The target was NrdI, a class Ib ribonucleoside-diphosphate reductase assembly flavoprotein from an unclassified Spiroplasma: MHNDVIKVTSDKVVKPKGAIHVVYYSSISNNTHRFIQKLAVLNSRIPYQLSEELLVNQDYVLITPSYSGGGEFKKGAVPSQVIKFLNNKQNRDFCRGVIASGNTNFGSTFAMAGPILSKKLNVPLLYQFELLGTEHDVTTVRKVLTDFWSSNDGESE

The starting design was a 65-residue minibinder: QIYKIIYYEESKYGFLLAFYFGGKYYVALVKKDDFESNNVELDTLEEAEKKIKEAKKLLKSGKFN

Here is the predicted structure of the unmutated complex.
């Protein structure tokens, strides 16, 4: 097992319909944005400005960076912009899965937002990668998304 | 590297999620009303078990804002 340790039973996994669709957040560094560009799939970017709104009406997989710190209490792991987006019930109801990135320079080699979002939204955590993502990560995410959109995916972890 | 779930519990105030990843243990209390969390990173299972006991009390009382 090399990705998801939080298992949603097959009875509760809602497979996405329509075209492969990604909703993502990326900070002003654009690291996640550049990763999404390499994926070359239909995508929507969650606004950086909290005063702006994104409303979705299609099934999607959420791709978001995650941060956690070392030491004592560290607040948050899910970006505020992603929280705002998901606090809208319509946006929340179309989410079918989560992919997360992490930054080992902030004291964690694995993103905390992924497990938190997976549990909160009751959707699978499909994949995790480090900050920038490699070409291998791009290839892997394409395969993960293709498999997830397949009506014949019968395997569960 | 994979997550290994150590503990999970829900209450009306949110949930407690504890897991092992990458040589460290993590304990998170996540609010019901939003996606905010309070997180602790720990070095040993013994520390994690102790923190889980503390977090269970906070989860039941809702005193983890």
């Amino acid at each position: 097992m090399h990705n998801d340790v939080i298992k949603v039973t097959s009875d509760k996994v809602v497979k996405p319909k329509g075209a492969i669709h990604v909703v993502y957040y990326s900070s002003i560094s654009n690291n996640t944005h550049r990763f999404i560009q390499k994926l070359a799939v239909l995508n929507s970017r969650i606004p950086y400005q909290l005063s702006e709104e994104l409303l979705v009406n299609q099934d999607y997989v959420l791709i978001t960076p995650s941060y956690s710190g070392g030491g004592e209490f560290k607040k948050g792991a899910v970006p505020s912009q992603v929280i705002k987006f998901l606090n809208n019930k319509q946006n929340r109801d179309f989410c079918r899965g989560v992919i997360a990135s992490g930054n080992t320079n902030f004291g964690s080699t694995f993103a905390m937002a992924g497990p938190i979002l997976s549990k909160k939204l009751n959707v699978p955590l499909l994949y995790q990668f480090e900050l920038l993502g490699t070409e291998h990560d791009v290839t892997t995410v394409r395969k993960v998304l293709t498999d997830f959109w397949s009506s014949n995916d019968g395997e569960s972890e | 590297q994979i997550y290994k779930i150590i503990y999970y519990e829900e209450s009306k105030y949110g949930f407690l999620l504890a897991f092992y990843f990458g040589g460290k243990y993590y304990v998170a209390l996540v609010k019901k009303d939003d996606f905010e969390s309070n997180n602790v990173e720990l070095d040993t299972l013994e520390e994690a078990e102790k923190k889980i006991k503390e977090a269970k009390k906070l989860l039941k009382s809702g005193k983890f804002n």

The binder's sheet lay across target Phe110, Met112, Pro115 and Ile116, with its edge strand pairing with the target loop from Phe73 to Gly76. Binder Phe35 sat among the target's helices, and the backbone just before it hydrogen-bonded to target Lys120. All structures and binding effects here were computed rather than measured, and could be mistaken.

## Round 1: Ala28Glu

Binder Ala28, on the third strand, grazed target Met112. The Ala28Glu variant was predicted to bind worse than the starting design. It gave no reliable pose, though a charged side chain probably suited this hydrophobic patch poorly.

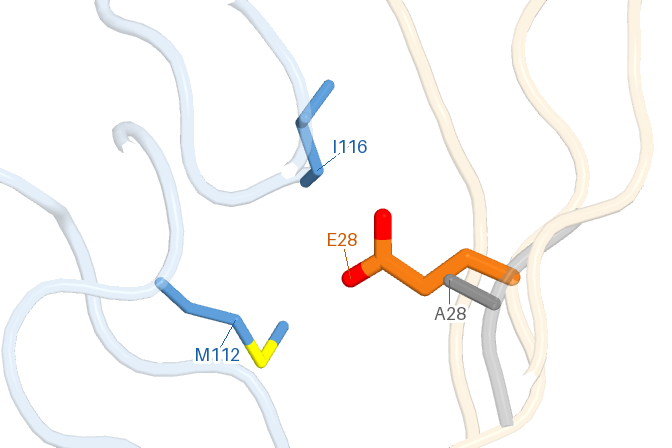
Ala28Glu near target Met112 and Ile116, with the old side chain gray, the new one orange and target residues blue. Throughout, dashed lines are the polar contacts of just the one model drawn; the text counts only contacts that most of the models share.

## Round 2: Gln1Ala

The binder's N-terminal Gln1 had no stable contact with the target. Gln1Ala came out neutral for predicted binding. Alanine only brushed target Glu130, so little seemed to depend on this side chain.

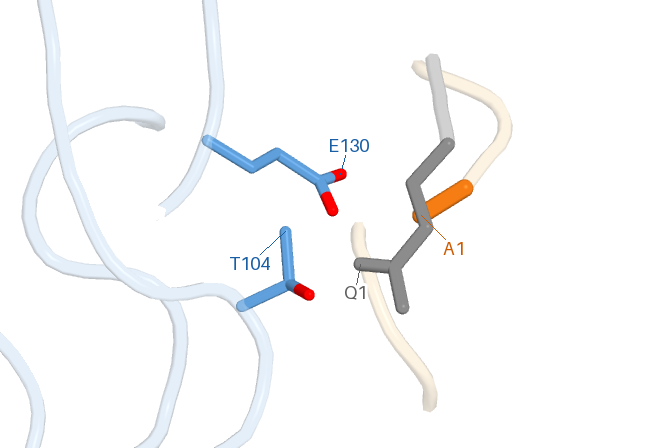
Gln1Ala with target Thr104 and Glu130, the old binder overlaid on the new pose.

## Round 3: Phe19Ile/Asn38Tyr/Val40Ala

Binder Phe19, on the second strand, rested on target Met112. On the edge strand, Asn38 skimmed target Lys74 and Lys75, and Val40 met target Phe73. With Phe19Ile/Asn38Tyr/Val40Ala, the modelled hold tightened, making this the current lead.

Ile19 reached target Phe110 and Pro115 as well as Met112, Tyr38 lay against Phe73 and Lys75, and Ala40 still met Phe73. Broader nonpolar packing may explain the gain, but no single replacement could be credited.

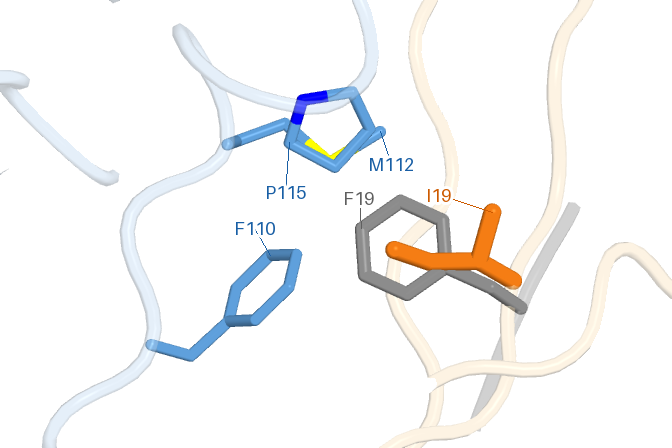
Phe19Ile with target Phe110, Met112 and Pro115.

## Round 4: Ser37Phe

Binder Ser37, on the edge strand, hydrogen-bonded to the backbone of target Gly76 through both backbone and side chain. Ser37Phe sent predicted affinity down. The ring reached target Val78, Ala113 and Ile116, but the hydroxyl's bond vanished, as did bonds from binder Asn39 and Glu41. Extra bulk probably disturbed the strand pairing.

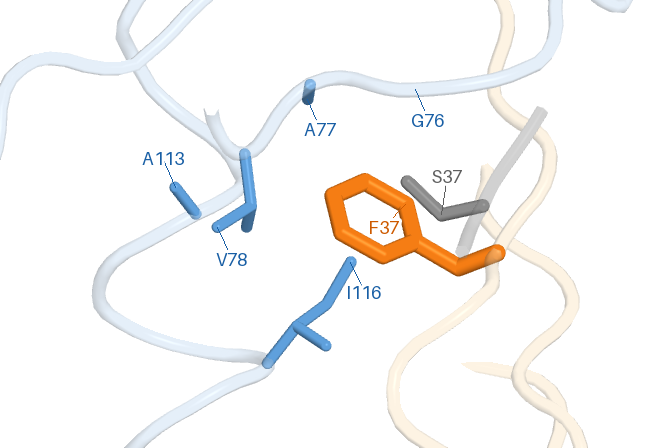
Ser37Phe with target Gly76, Val78, Ala113 and Ile116.

## Round 5: Leu17Gln

Binder Leu17, on the second strand, leaned on target Met112 and Pro115. The computed binding call for Leu17Gln was no change. Glutamine made only glancing contact with target Pro115, Ile116 and Lys119, while binder Ile2 picked up target Leu125 and Tyr127, perhaps compensating.

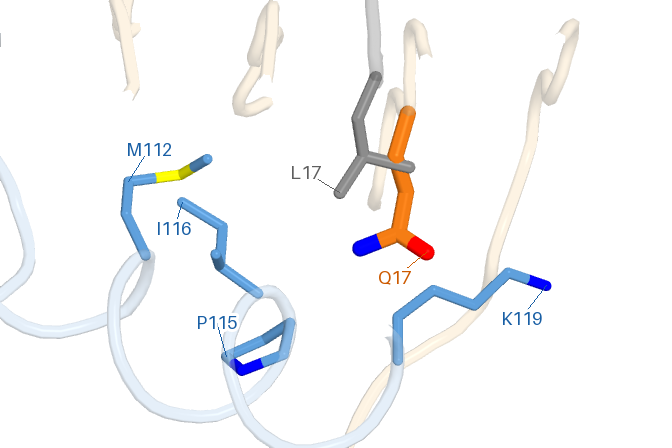
Leu17Gln with target Met112, Pro115, Ile116 and Lys119.

## Round 6: Tyr26Phe/Phe35Tyr/Tyr38Pro

Binder Tyr26, on the third strand, covered target Phe110 and Met112, and Tyr38 touched Phe73 and Lys75. The binder's loop residue Phe35 nestled among target Ile83, Leu86, Arg92, Leu117, Lys120 and Leu121. Against the current lead, Tyr26Phe/Phe35Tyr/Tyr38Pro was judged worse in predicted binding.

Phe26 traded target Phe110 for Ala111, Tyr35 lost Arg92, and Pro38 lost Lys75. A hydroxyl in a greasy pocket or a proline in a strand could each be costly, but their effects were not separated.

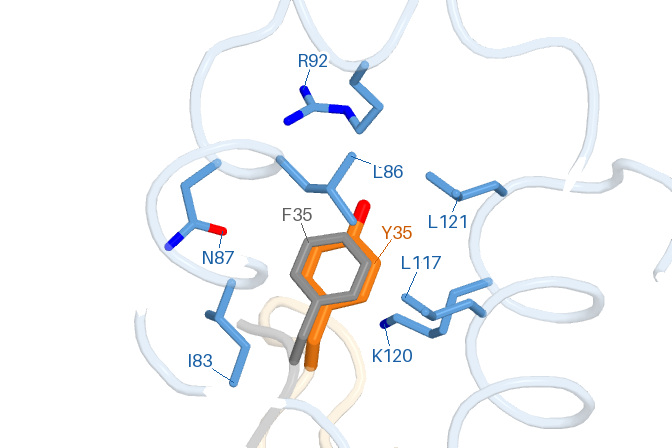
Phe35Tyr with target Ile83, Leu86, Arg92, Leu117, Lys120 and Leu121.

## Round 7: Glu41Lys

Binder Glu41, on the edge strand, paired with target Gly70 backbone to backbone. The computed verdict on Glu41Lys was neutral for binding. Lysine kept that bond, which probably explains why reversing the charge mattered little.

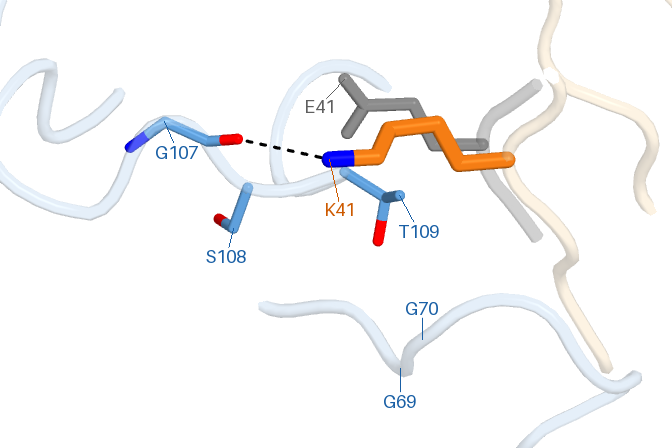
Glu41Lys with target Gly69, Gly70, Gly107 and Ser108.

## Round 8: Glu36Gln

The binder's loop residue Glu36 formed a salt bridge with target Lys75 and touched Ile83. With Glu36Gln, the predicted hold was unchanged. Glutamine retained only packing against Lys75, suggesting the salt bridge contributed little.

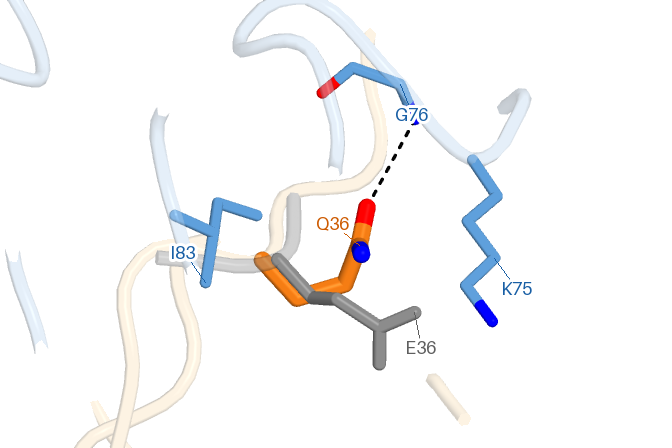
Glu36Gln with target Lys75, Gly76 and Ile83.

## Round 9: Glu54Gly

Glu54, in the binder's helix, lightly touched target Phe73. Predicted affinity fell with Glu54Gly. Glycine made no lasting contact, and binder Glu41 lost its bond to target Gly70. Glycine tends to destabilize helices, which may have mattered more than the faint contact lost.

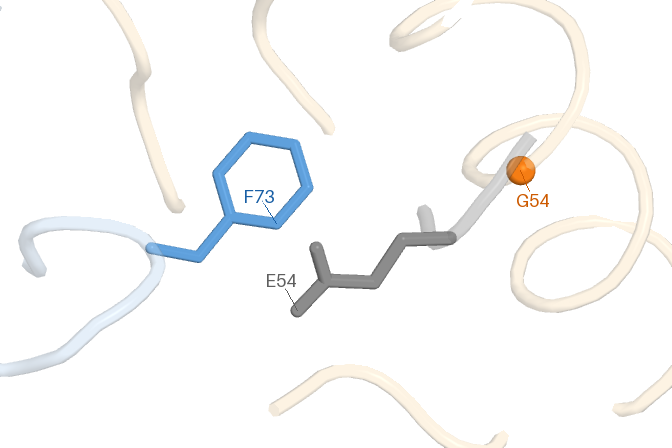
Glu54Gly with target Phe73.

## Round 10: Tyr38Lys

Binder Tyr38 lay against target Phe73 and Lys75. For Tyr38Lys, the prediction was no change in binding. Lysine still met Phe73, presumably through its hydrocarbon stem, although its contact with Lys75 and the neighboring salt bridge were gone. An aromatic ring appeared dispensable here.

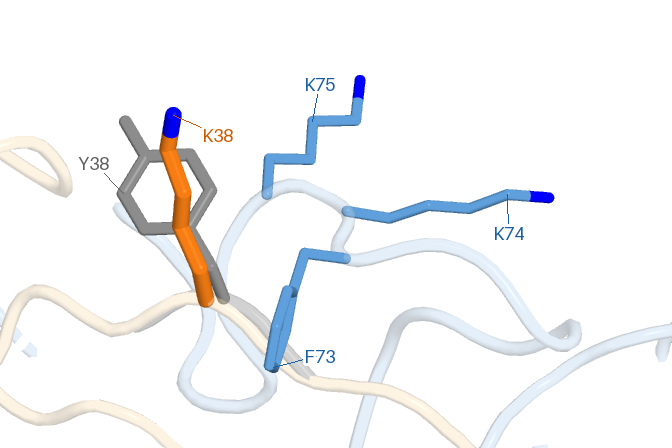
Tyr38Lys with target Phe73, Lys74 and Lys75.

## Round 11: Ile6His/Tyr26Ile/Asp33Gln

Binder Ile6, on the first strand, and Asp33, in a loop, had no persistent target contacts, while Tyr26 covered target Phe110 and Met112. The Ile6His/Tyr26Ile/Asp33Gln variant was predicted to bind worse than the current lead.

Ile26 kept both partners, His6 gained none and Gln33 brushed target Lys120. Binder Glu41 lost its bond to target Gly70, but the contacts offered no clear explanation.

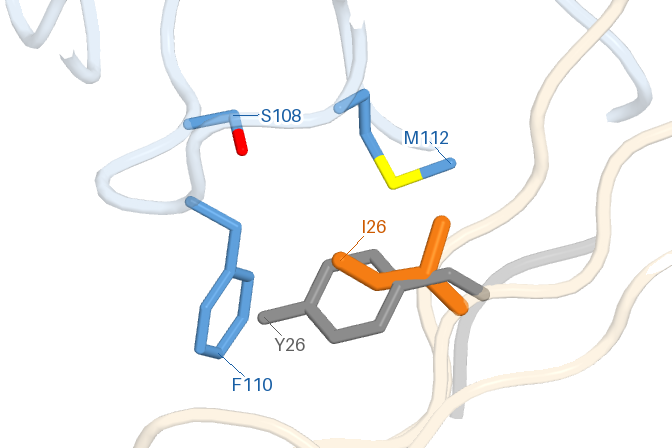
Tyr26Ile with target Ser108, Phe110 and Met112.

## Round 12: Phe15Met

Binder Phe15, on the second strand, rested on target Lys119 and Lys120. Phe15Met was computed to stabilize binding and became the current lead.

Methionine kept both partners, and binder Ile2 gained target Leu125 and Tyr127, although binder Asn39 and Glu41 each lost a hydrogen bond. A flexible side chain may have fitted the lysine stems better than a rigid ring.

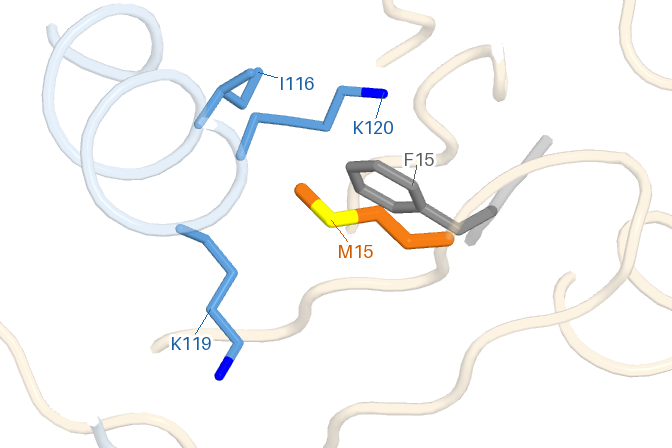
Phe15Met with target Ile116, Lys119 and Lys120.

## Round 13: Glu36Lys/Glu41Phe/Leu58Met

Binder Glu36 paired with target Lys75, Glu41 now touched target Gly107 and hydrogen-bonded to Ser108, and the helix residue Leu58 met target Phe73. With Glu36Lys/Glu41Phe/Leu58Met, the modelled hold loosened.

Lys36 put a positive charge beside target Lys75, Phe41 shifted to Gly70, and Met58 stayed on Phe73. Repulsion may have contributed, but the binder's N-terminus also lost target Leu125 and Tyr127.

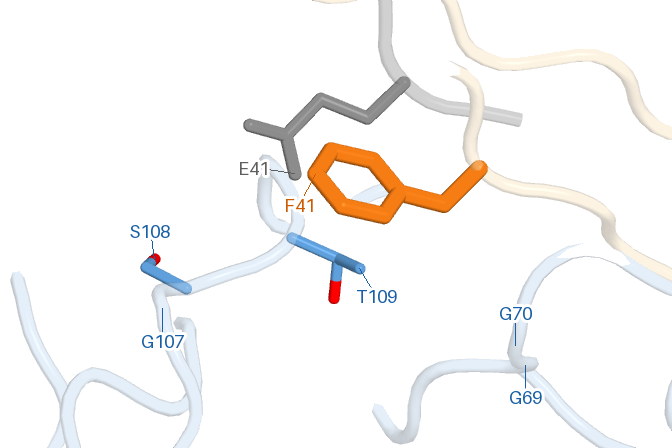
Glu41Phe with target Gly70, Gly107 and Ser108.

## Round 14: Phe21Gln

Binder Phe21, on the second strand, sat against target Phe110 and Ala111. Phe21Gln raised predicted affinity and took over as the current lead.

Glutamine still touched Phe110 and added a hydrogen bond to target Gln128. Nearby, binder Tyr26 gained a bond to the backbone of target Phe110, and binder Ala28 met target Ile116. This rim of the hydrophobic patch seemed to reward a side chain able both to pack and to hydrogen-bond.

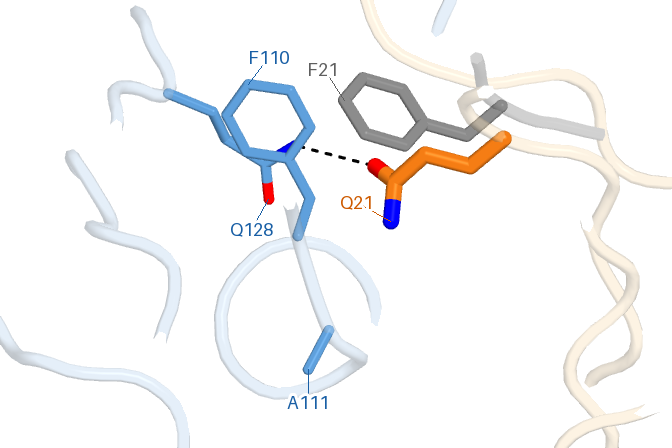
Phe21Gln with target Phe110, Ala111 and Gln128.

## Round 15: Val30Leu

Binder Val30, on the third strand, fitted against target Ile116 and Lys120. The predicted binding call for Val30Leu was a large loss. Leucine kept both contacts, but binder Ile2 came away from target Leu125, Tyr127 and Gln128. The longer side chain may have shifted the whole binder from a snug seat.

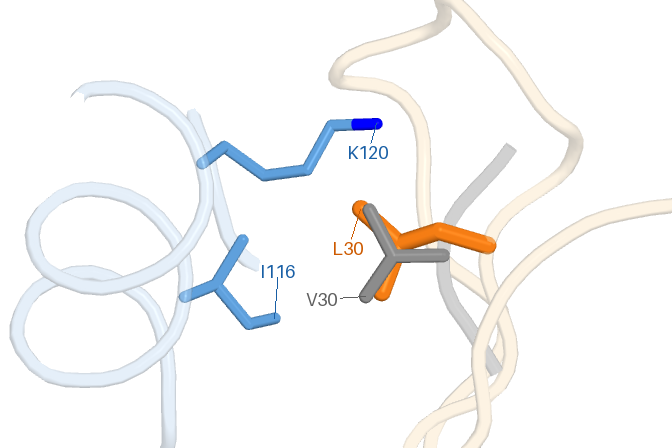
Val30Leu with target Ile116 and Lys120.

## Round 16: Ile2Met/Lys31Pro/Asp34Thr

Binder Ile2 touched target Leu125, Tyr127 and Gln128, while Lys31 and Asp34 bonded to target Lys120 through their backbones. Ile2Met/Lys31Pro/Asp34Thr was judged equivalent to the current lead in predicted binding. Met2 exchanged target Gln128 for Leu126, and both bonds to Lys120 survived, probably because they needed only backbone carbonyls.

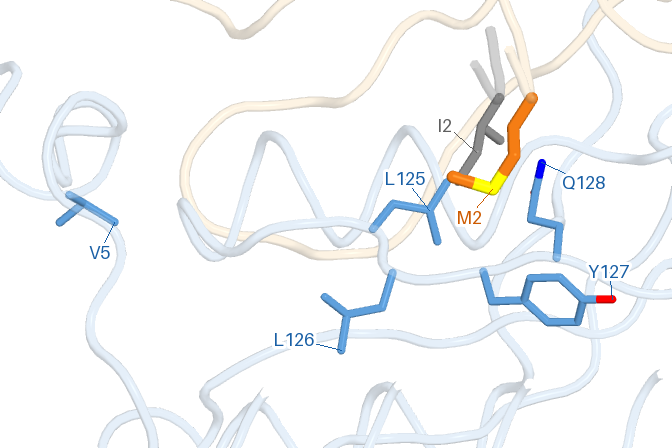
Ile2Met with target Leu125, Leu126, Tyr127 and Gln128.

## Round 17: Tyr8Phe

Binder Tyr8, on the first strand, lay against target Lys119. Tyr8Phe proved neutral for computed binding. Phenylalanine made the same contact, suggesting the hydroxyl added little.

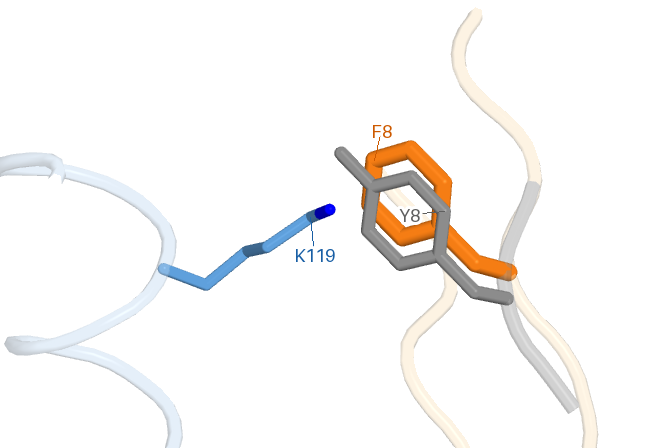
Tyr8Phe with target Lys119.

## Round 18: Leu17Ile/Ser37Thr/Lys51Arg

Binder Leu17 touched target Met112, Pro115 and Ile116, Ser37 bonded to target Gly76, and the helix residue Lys51 met target Phe73. With Leu17Ile/Ser37Thr/Lys51Arg, the predicted hold loosened sharply.

Ile17 made only faint contacts, and binder Ile2 lost its partners. Arg51 added a bond to the backbone of target Gly71, while Thr37 gave up both Gly76 bonds for one to Ala77. Since glutamine had been tolerated at position 17 and phenylalanine had hurt at 37, threonine was a plausible but unconfirmed cause.

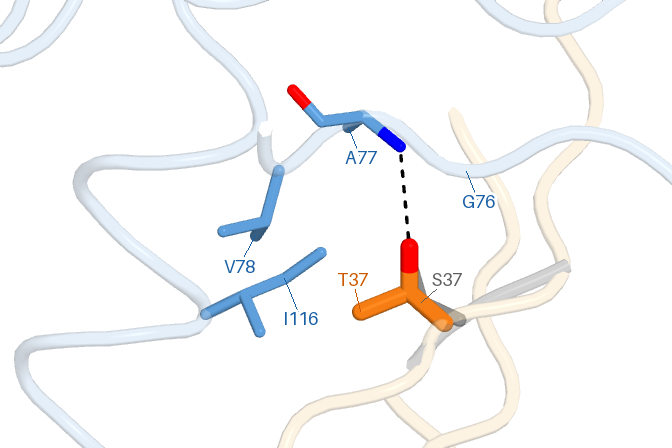
Ser37Thr with target Gly76, Ala77, Val78 and Ile116.

## Round 19: Tyr3Gln/Asp33Asn/Glu54Leu

Binder Tyr3, near the N-terminus, rested on target Pro115 and Leu125, Asp33 skimmed target Asn87 and Lys120, and Glu54 touched target Phe73 close to the like-charged Glu72. Predicted affinity dropped with Tyr3Gln/Asp33Asn/Glu54Leu.

Gln3 bonded to the backbone of target Ala111 but lost Leu125, and binder Ile2 detached. Asn33 changed little, and Leu54 shed the charge while only grazing Phe73. Lost N-terminal packing may have outweighed any electrostatic relief.

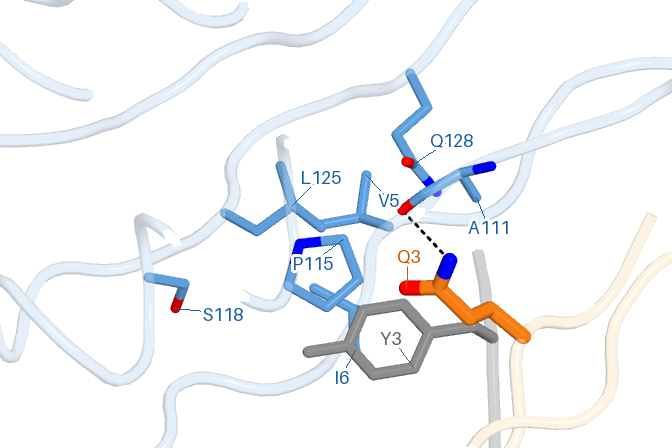
Tyr3Gln with target Ala111, Pro115 and Leu125.

## What the predictions favor

The best design carried Phe15Met/Phe19Ile/Phe21Gln/Asn38Tyr/Val40Ala and was predicted to bind far better than the start, with a confidently modelled interface: QIYKIIYYEESKYGMLLAIYQGGKYYVALVKKDDFESYNAELDTLEEAEKKIKEAKKLLKSGKFN

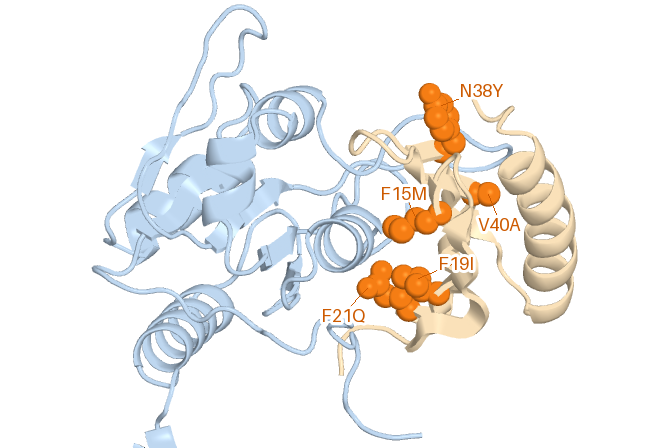
The final complex, with the target pale blue, the binder pale orange and side chains that differ from the start as orange spheres.

The predictions favored a closely fitted, largely nonpolar sheet over target Met112, Pro115 and Ile116, with Ile19, a small Ala28 and a compact Val30 on the binder. At the rim, they preferred flexible Met15 against target Lys119 and Lys120, and polar Gln21 within reach of target Gln128.

Around that center, binder Phe35 filled the hydrophobic pocket, small Ser37 and the backbone of Asn39 paired with the target loop, and the binder's strands and helix enclosed target Phe73. Binder Ile2 and Tyr3 covered target Leu125, and several predicted losses coincided with Ile2 coming away. Positions 1, 8, 17, 36, 38 and 41 each tolerated a replacement.

The clearest things to avoid, by these predictions, were glutamate at binder position 28, extra bulk at 30 or 37, and glycine at 54 in the helix. Lysine at 36, facing target Lys75, and the loss of Tyr26 were also suspect, though both were only tried alongside other replacements.